The site on this Flavobacteriaceae putative secreted protein (a Por secretion system target) posed a mixed chemical problem. Its strands and loops set aromatic rings beside lysines, glutamates and small polar residues, so an antibody Fv had to cover greasy surface without stranding charges or hydrogen-bonding groups. None of these binders was made or tested, and all structures and binding effects are predictions.

Target: MKHIYFFLIFTAVFCLSVQNGFAQDNPSINYPKQNIEGLSVFPNPVGNNASTVYITSSNKFAIKKVAIYNVLGKQIKSTITTRKELDISSLNSGVYILKITEGTVSETRKLVIK

Starting Fv: VH: QVQLQESGPGLVKPSETLSLTCTVSGFSISRYNWHWVRQAPGKGLEWLGVIYYDGRTDYNTPFTSRLTISVDTSKNQFSLKLSSVTAADTAVYYCAREINDYLDHWGQGTLVTVSS VL: EIVLTQSPDFQSVTPKEKVTITCRASQSVAPFLHWYQQKPDQSPKLLIKHVSTLHSGIPSRFSGSGSGTDFTLTINSLEAEDAATYYCQQDLSPPETFGQGTKLEIK

Backbone model:
């Protein structure tokens, strides 16, 4: 994907912050207050022969709960771990939603198994 | 630009506590993970431990009873205390920043000699 | 504990030659393997992250490869400034570990 696209998005956000009129005038509007800093799931897409994907975050090796849902919203699998590895060997090709929880903060990621 | 600078006594007596501080500029210390790594003269790198931004720590196995890593967010510093030192603890001590699994910024290193 | 064993310990090399350094892990660590360069009397410097990704500002003559337990750092056309000690490092699980180092010296 093009780095220029991401730079333009960063530039636009920075310009809005420098304008001071939007973010500073109303502290109740804005950005998510809590997230899992540095959360990454890879490889994604992942090949259908793979048994493992990796989940990393800036809060490295923290206890995390990983719940895997199909596109219909049914929970297929859930695990609690401090490890980076997520076992996907039991999953068929398709699209899944991962709900990843560290402490009281949760985020979701789309996982594509080819 | 991120800068990390180690400070502390260069000479420590055996059985005492080695105490070092890493001063961080250019970034908030509360957003990253911070490591201590040492290198005895003529030897390789030895990982000592890390403090995560949530306050948890992990220490290398030989040091679990002697090593403490802590953060002072008001001074943008983190520190190392190593108790009951011997001559084997003589080394250059480095502080380092972790981002995304790797150590992308390192301090200059400070030599600590353990000697009577 | 995951042990990283580098080979060779020492290599004397001629400028412009291709240099290969290996790192073998006692268990699978990919992609959580990184390479550092330490020039004499300097701090380590990150070269390659996650097996094969060059860190920002690192010359393209450096490359990394490998999978599972076996990893390679390659310098495709050695320059005099590349005389240094090279370390692999894993962060799959604590305790994090370094290889013992590979010292490159210019002939």
């Amino acid at each position: 994907m093009k780095h220029i696209y991401f730079f333009l998005i960063f530039t636009a956000v920075f310009c809005l912050s420098v304008q001071n009129g939007f973010a500073q005038d109303n502290p109740s509007i804005n950005y998510p207050k809590q997230n899992i800093e540095g959360l990454s799931v890879f490889p994604n897409p992942v090949g259908n022969n793979a048994s493992t994907v990796y989940i990393t975050s800036s809060n490295k090796f923290a206890i995390k709960k990983v719940a895997i849902y199909n596109v219909l919203g049914k929970q297929i699998k859930s695990t609690i771990t401090t490890r980076k590895e997520l076992d996907i060997s039991s999953l068929n090709s398709g699209v899944y939603i991962l709900k990843i929880t560290e402490g009281t903060v949760s985020e979701t990621r789309k996982l594509v198994i080819k | 630009q991120v800068q990390l600078q180690e400070s502390g006594p260069g000479l420590v007596k055996p059985s005492e506590t080695l105490s070092l501080t890493c001063t961080v500029s250019g970034f908030s210390i509360s957003r990253y993970n911070w490591h201590w790594v040492r290198q005895a003269p003529g030897k390789g790198l030895e990982w000592l431990g890390v403090i995560y931004y949530d306050g948890r720590t992990d220490y290398n196995t030989p040091f679990t009873s002697r090593l403490t890593i802590s953060v002072d967010t008001s001074k943008n510093q983190f520190s190392l205390k190593l108790s009951s030192v011997t001559a084997a603890d003589t080394a250059v001590y480095y502080c380092a920043r972790e981002i995304n699994d790797y150590l992308d910024h390192w301090g200059q290193g400070t030599l600590v000699t353990v000697s009577s | 504990e995951i042990v990283l064993t580098q080979s060779p310990d020492f290599q004397s090399v001629t400028p412009k030659e291709k240099v290969t350094i290996t790192c073998r892990a006692s268990q699978s660590v990919a992609p959580f393997l990184h390479w550092y360069q330490q020039k004499p009397d300097q701090s380590p410097k990150l070269l390659i992250k996650h097996v094969s990704t060059l860190h920002s500002g690192i010359p393209s003559r450096f490359s990394g490869s490998g999978s599972g337990t076996d990893f390679t750092l390659t310098i495709n056309s050695l320059e005099a400034e590349d005389a240094a000690t090279y370390y692999c490092q894993q962060d799959l699980s604590p305790p994090e570990t370094f290889g013992q180092g590979t010292k490159l010296e210019i002939k």

Numbering is sequential along each chain rather than by an antibody scheme. Binder residues carry VH or VL, and the rest belong to the target. Each design was made from the best one so far, called the template.

The first mutation was VL L92Y, at a CDR-L3 leucine that grazed target F61, K84 and E85. Predicted binding improved relative to the starting Fv, and the tyrosine was carried forward. It only brushed K84, but the pose shifted: VH R31 and VH Y32 packed against E37, with VH Y32 adding a hydrogen bond, while VH D54 and VH R56 lost their bonds to N59. The gain probably came from this reseating more than from the ring's own contacts.

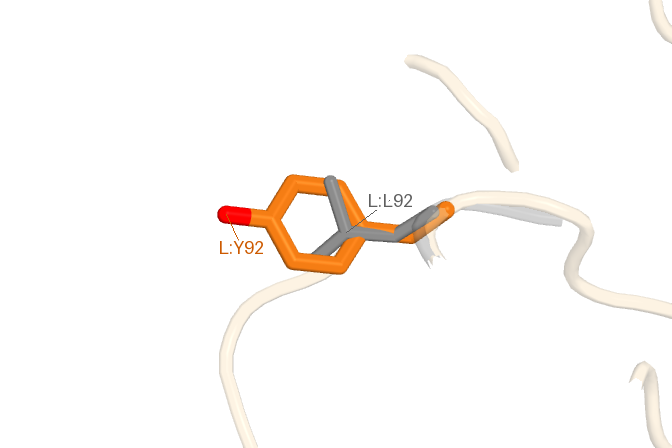
VL L92Y, with the old side chain gray and the new one orange; target residues, blue in these close-ups, are too distant to appear here. Dashes in these pictures mark polar contacts in a single prediction; a bond that most other predictions lack is treated as absent in the text.

VH Y52H changed a CDR-H2 tyrosine that lay against target K60 and F61. This design was predicted to bind far more loosely and was dropped. The Fv could not be placed reliably, so there were no new contacts to read. A smaller, more polar ring may have covered the lysine stem and phenyl ring poorly.

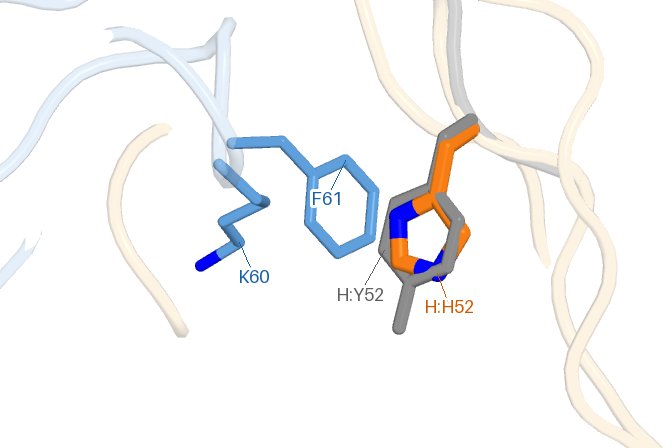
VH Y52H, with target K60 and F61.

VH D54S replaced a CDR-H2 aspartate that rested on target F61. The variant was expected to associate about as readily as the template, which was retained. Serine only skimmed N59 and F61, suggesting that neither the charge nor the packing of the aspartate contributed much.

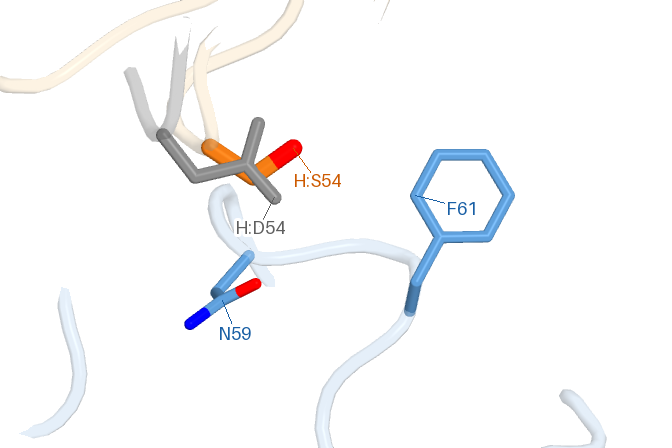
VH D54S, with target N59 and F61.

VH N33A removed a CDR-H1 amide that hydrogen-bonded to the backbone of target S58. Following this mutation, computed binding was essentially unaltered, and the asparagine stayed. Alanine hardly reached S58, but in a shifted pose VH Y32 met S58 and VH Y52 met S58 and N59. The hydrogen bond from VH Y32 to E37 and some packing on F61 were lost, so gains and losses may have cancelled.

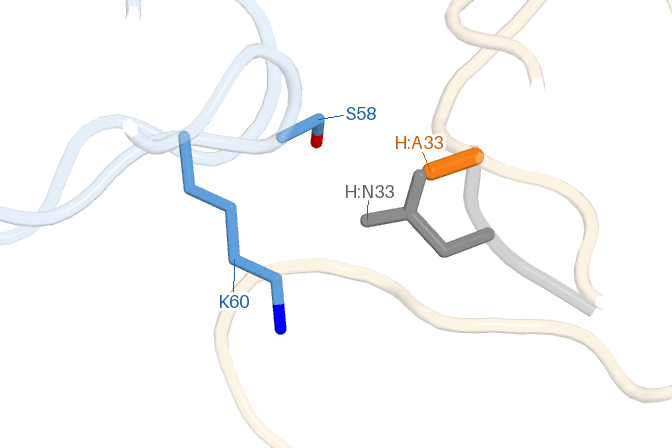
VH N33A, with target S58 and K60.

VH R56G took away a CDR-H2 arginine that leaned on target F61. The predicted outcome for target engagement was a large loss, and the template stood. Glycine made no lasting contact, and the Fv adopted a different pose. Uncovering F61 and making the loop more flexible could both have contributed.

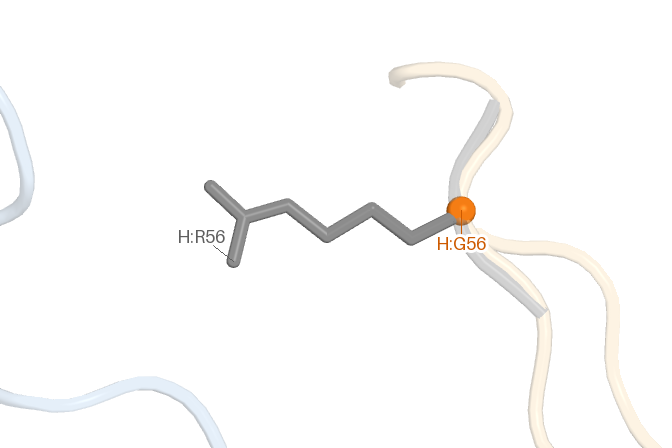
VH R56G, with no target residue near enough to draw.

VL S93F put a large ring at a CDR-L3 position where serine had no consistent contact with the target. Modelled binding weakened sharply relative to the template, so serine was kept. No trustworthy pose emerged, and the contacts did not explain why. The ring may have crowded the interface or disturbed its own loop.

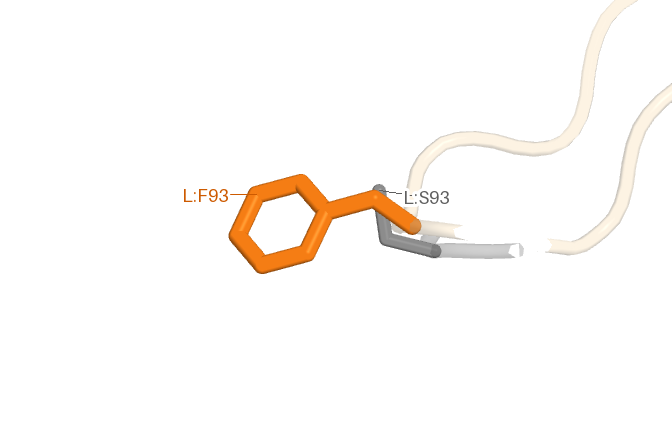
VL S93F, with no target residue within drawing distance.

VL A30L enlarged a CDR-L1 alanine that lightly touched target Y54. This Fv was predicted to bind much more loosely and was set aside. Its placement was uncertain, but a plausible reading is that there was too little room for a branched side chain. A light contact need not mean a cavity waiting to be filled.

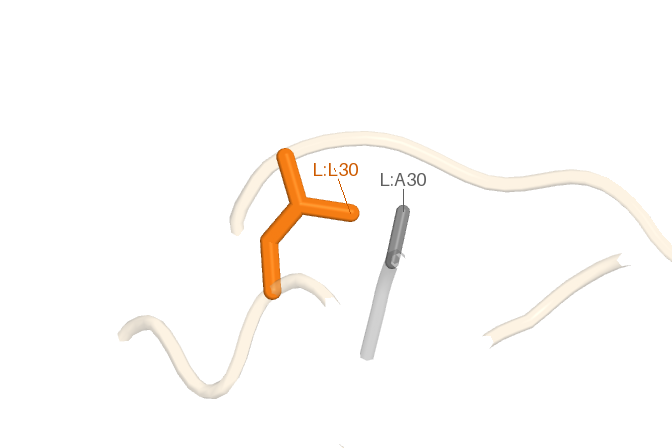
VL A30L, with no target residue close enough to show.

VH N100Y replaced a CDR-H3 asparagine that hydrogen-bonded to target T56 and the G38 backbone, packed against T56 and S57, and bonded to K60 through its own backbone. The variant was expected to associate far less readily than the template and was discarded. It had no dependable pose. Tyrosine probably could not fit where the compact amide sat or reproduce its short-range bonds.

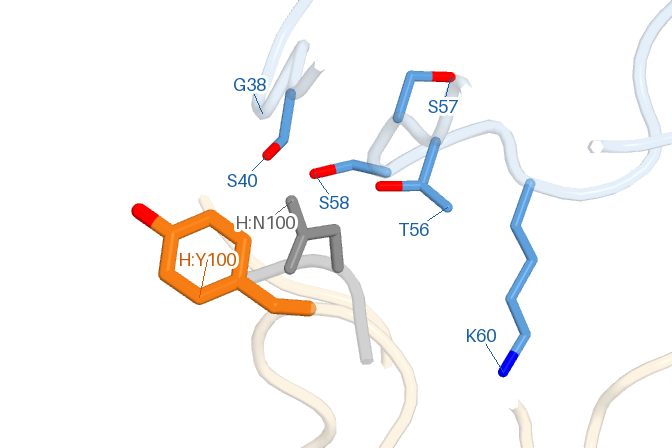
VH N100Y, with target G38, S40, T56, S57, S58 and K60.

VH R31N exchanged a CDR-H1 arginine that packed against target E37 and formed a salt bridge with it. After this change, predicted binding was greatly reduced, and the arginine remained. The complex could not be modelled with confidence. Asparagine is shorter and neutral, so loss of the charge pair was the likely cause.

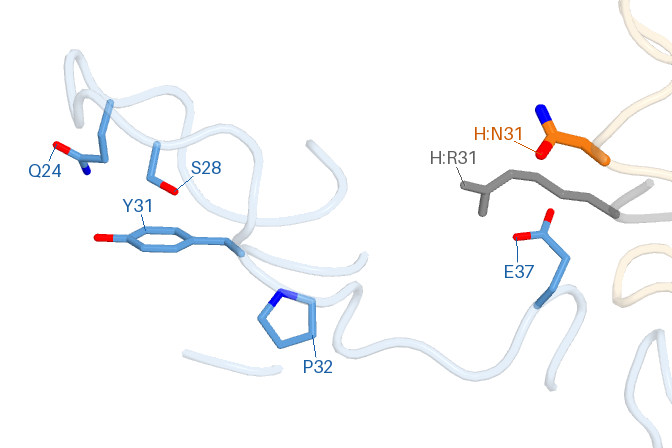
VH R31N, with target Q24, S28, Y31, P32 and E37.

VH D101Y altered a CDR-H3 aspartate in glancing contact with target F42, T56 and K60. The computed result for engagement was a loss, and the mutation was not adopted. Tyrosine packed against T56 and K60, and VL Y92 settled onto K84, but the backbone bond from VH N100 to K60 disappeared. Extra packing apparently did not repay losing that bond and a negative charge near the lysines.

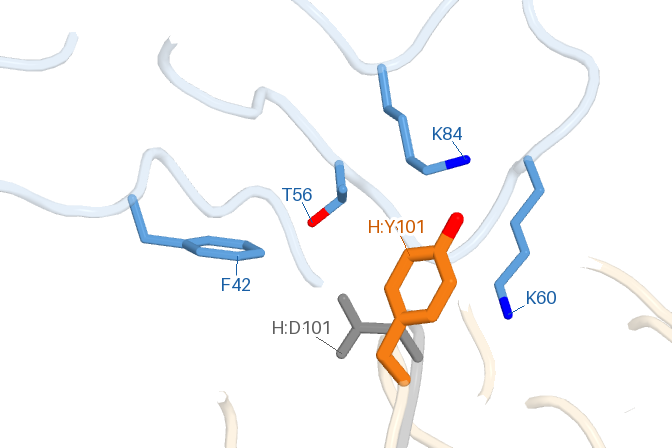
VH D101Y, with target F42, T56, K60 and K84.

VH I99H swapped a CDR-H3 isoleucine that sat against target G38 and hydrogen-bonded to S58 through its own backbone. Predicted binding weakened greatly relative to the template, which stayed in place. Histidine held no stable contact, and the pose shifted. VH D54 and VH R56 regained their bonds to N59 and VH Y53 reached E37, while VH R31 and VH Y32 lost contacts with E37. The isoleucine may have helped seat the Fv in the more favorable orientation.

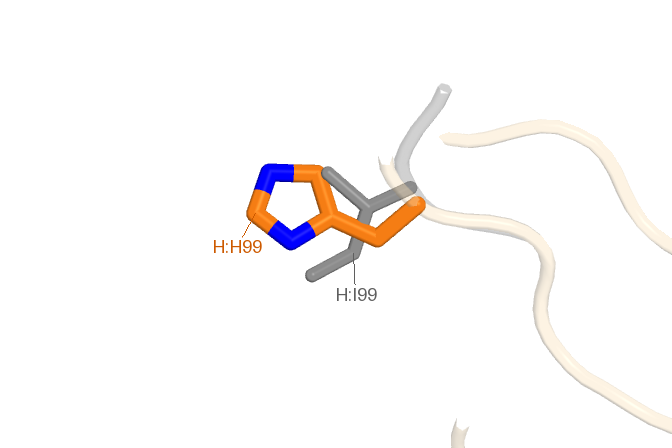
VH I99H, with no target residue near enough to draw.

VH N100H returned to the asparagine that contacted target G38, T56, S57 and K60. This design was predicted to bind far more loosely and was dropped. As with tyrosine, no reliable pose was found. Histidine can also donate and accept hydrogen bonds, so the position seemed to require the amide's size and geometry as well as its polarity.

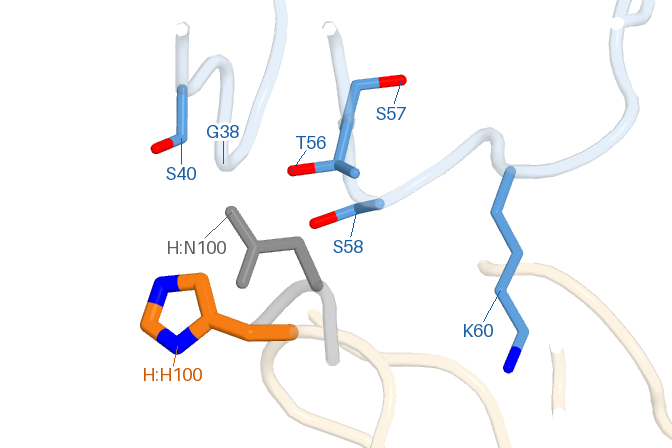
VH N100H, with target G38, S40, T56, S57, S58 and K60.

VL F32D put a carboxylate in place of a CDR-L1 ring that packed against target F42, Y54, T56 and K84. The variant was expected to associate about as readily as the template, so phenylalanine stayed. Aspartate gave up the packing but formed a salt bridge with K84. VH D101 also paired with K60 and K84, and VL D91 with K60, although VH N100 lost its backbone bond to K60. Charge pairing appeared to compensate for the missing ring.

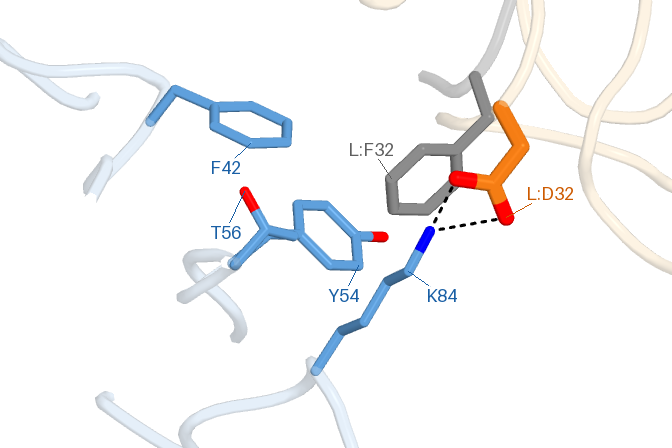
VL F32D, with target F42, Y54, T56 and K84.

VH Y53L changed a CDR-H2 tyrosine that lay on target S58 and N59 and hydrogen-bonded to N59. Following this mutation, predicted binding was enhanced, and the design became the template, with VL L92Y still included. Leucine kept the packing on both residues without the hydrogen bond. A smaller aliphatic group may have fitted this loop more comfortably, though the contacts alone did not explain the gain.

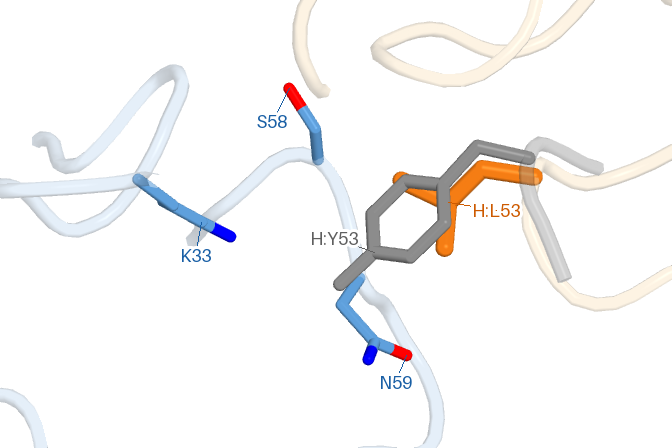
VH Y53L, with target K33, S58 and N59.

VL P31H replaced a CDR-L1 proline that rested against target F42 and Y54. The modelled outcome for engagement was an improvement, and the histidine joined the template. It packed against F42 and P43 in a shifted pose, where VH D101 gained packing and a hydrogen bond with T56 and a salt bridge with K60. VH R31 lost its packing on E37. Part of the benefit may therefore have arisen indirectly, in CDR-H3.

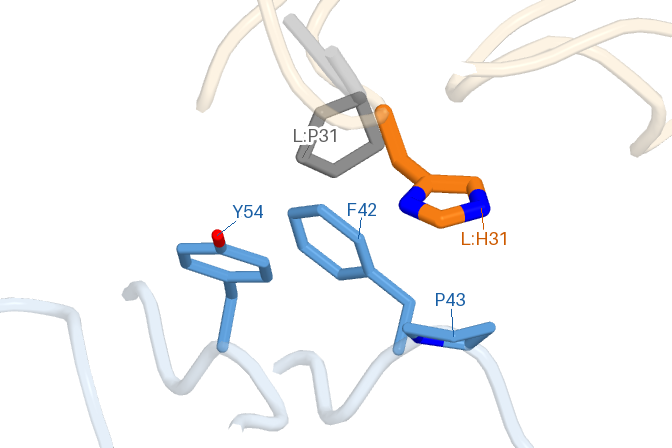
VL P31H, with target F42, P43 and Y54.

VH R56G was then made on this updated template, where the arginine still lay against target F61. Predicted binding weakened, though less severely than with the same mutation earlier, and the arginine was kept. Glycine again had no persistent contact, and VH D54 also came away from F61. This suggested that the arginine both covered the ring and supported its neighbor.

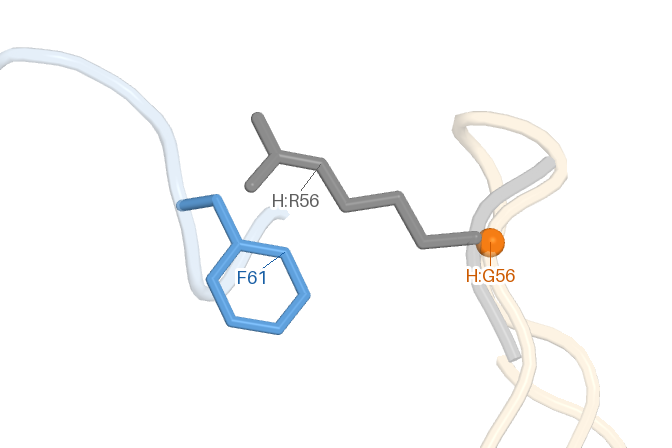
VH R56G, with target F61.

The best design overall combined VL L92Y, VH Y53L and VL P31H. It was predicted to bind far better than the starting Fv, with a confidently modelled interface.

Final Fv: VH: QVQLQESGPGLVKPSETLSLTCTVSGFSISRYNWHWVRQAPGKGLEWLGVIYLDGRTDYNTPFTSRLTISVDTSKNQFSLKLSSVTAADTAVYYCAREINDYLDHWGQGTLVTVSS VL: EIVLTQSPDFQSVTPKEKVTITCRASQSVAHFLHWYQQKPDQSPKLLIKHVSTLHSGIPSRFSGSGSGTDFTLTINSLEAEDAATYYCQQDYSPPETFGQGTKLEIK

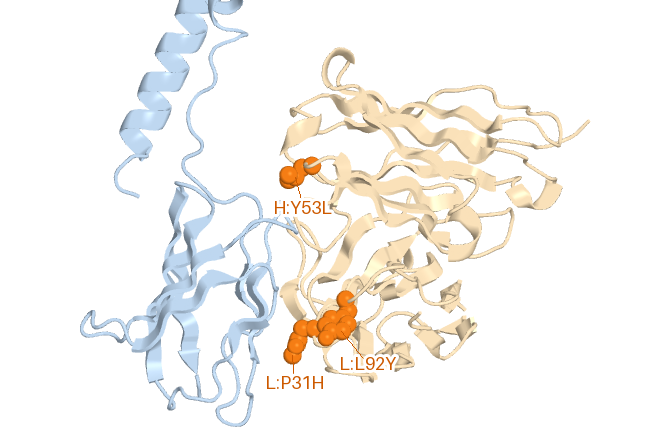
The final complex, with the target pale blue, the binder pale orange and the side chains that differ from the start as orange spheres.

Against this target, the predictions favored a compact, polar CDR-H3 center. That meant asparagine at VH 100 bonding to G38, T56 and K60, isoleucine beside it at VH 99, and aspartate at VH 101 pairing with K60. VH E98 also paired with K60 but was never varied. Around that center, they favored a long cation at VH 31 for E37, tyrosine at VH 52 over K60 and F61, and arginine at VH 56 against F61.

Predicted gains came from leucine at VH 53 on S58 and N59, histidine at VL 31 on F42 and P43, and tyrosine at VL 92, which ended up against K84. VH 33 and VH 54 tolerated smaller residues, and VL 32 accepted either a ring or an acid. The changes to avoid were rings at VH 99 to 101, added bulk at VL 30 or VL 93, removing the charge partner of E37, and trimming VH Y52 or VH R56 away from F61.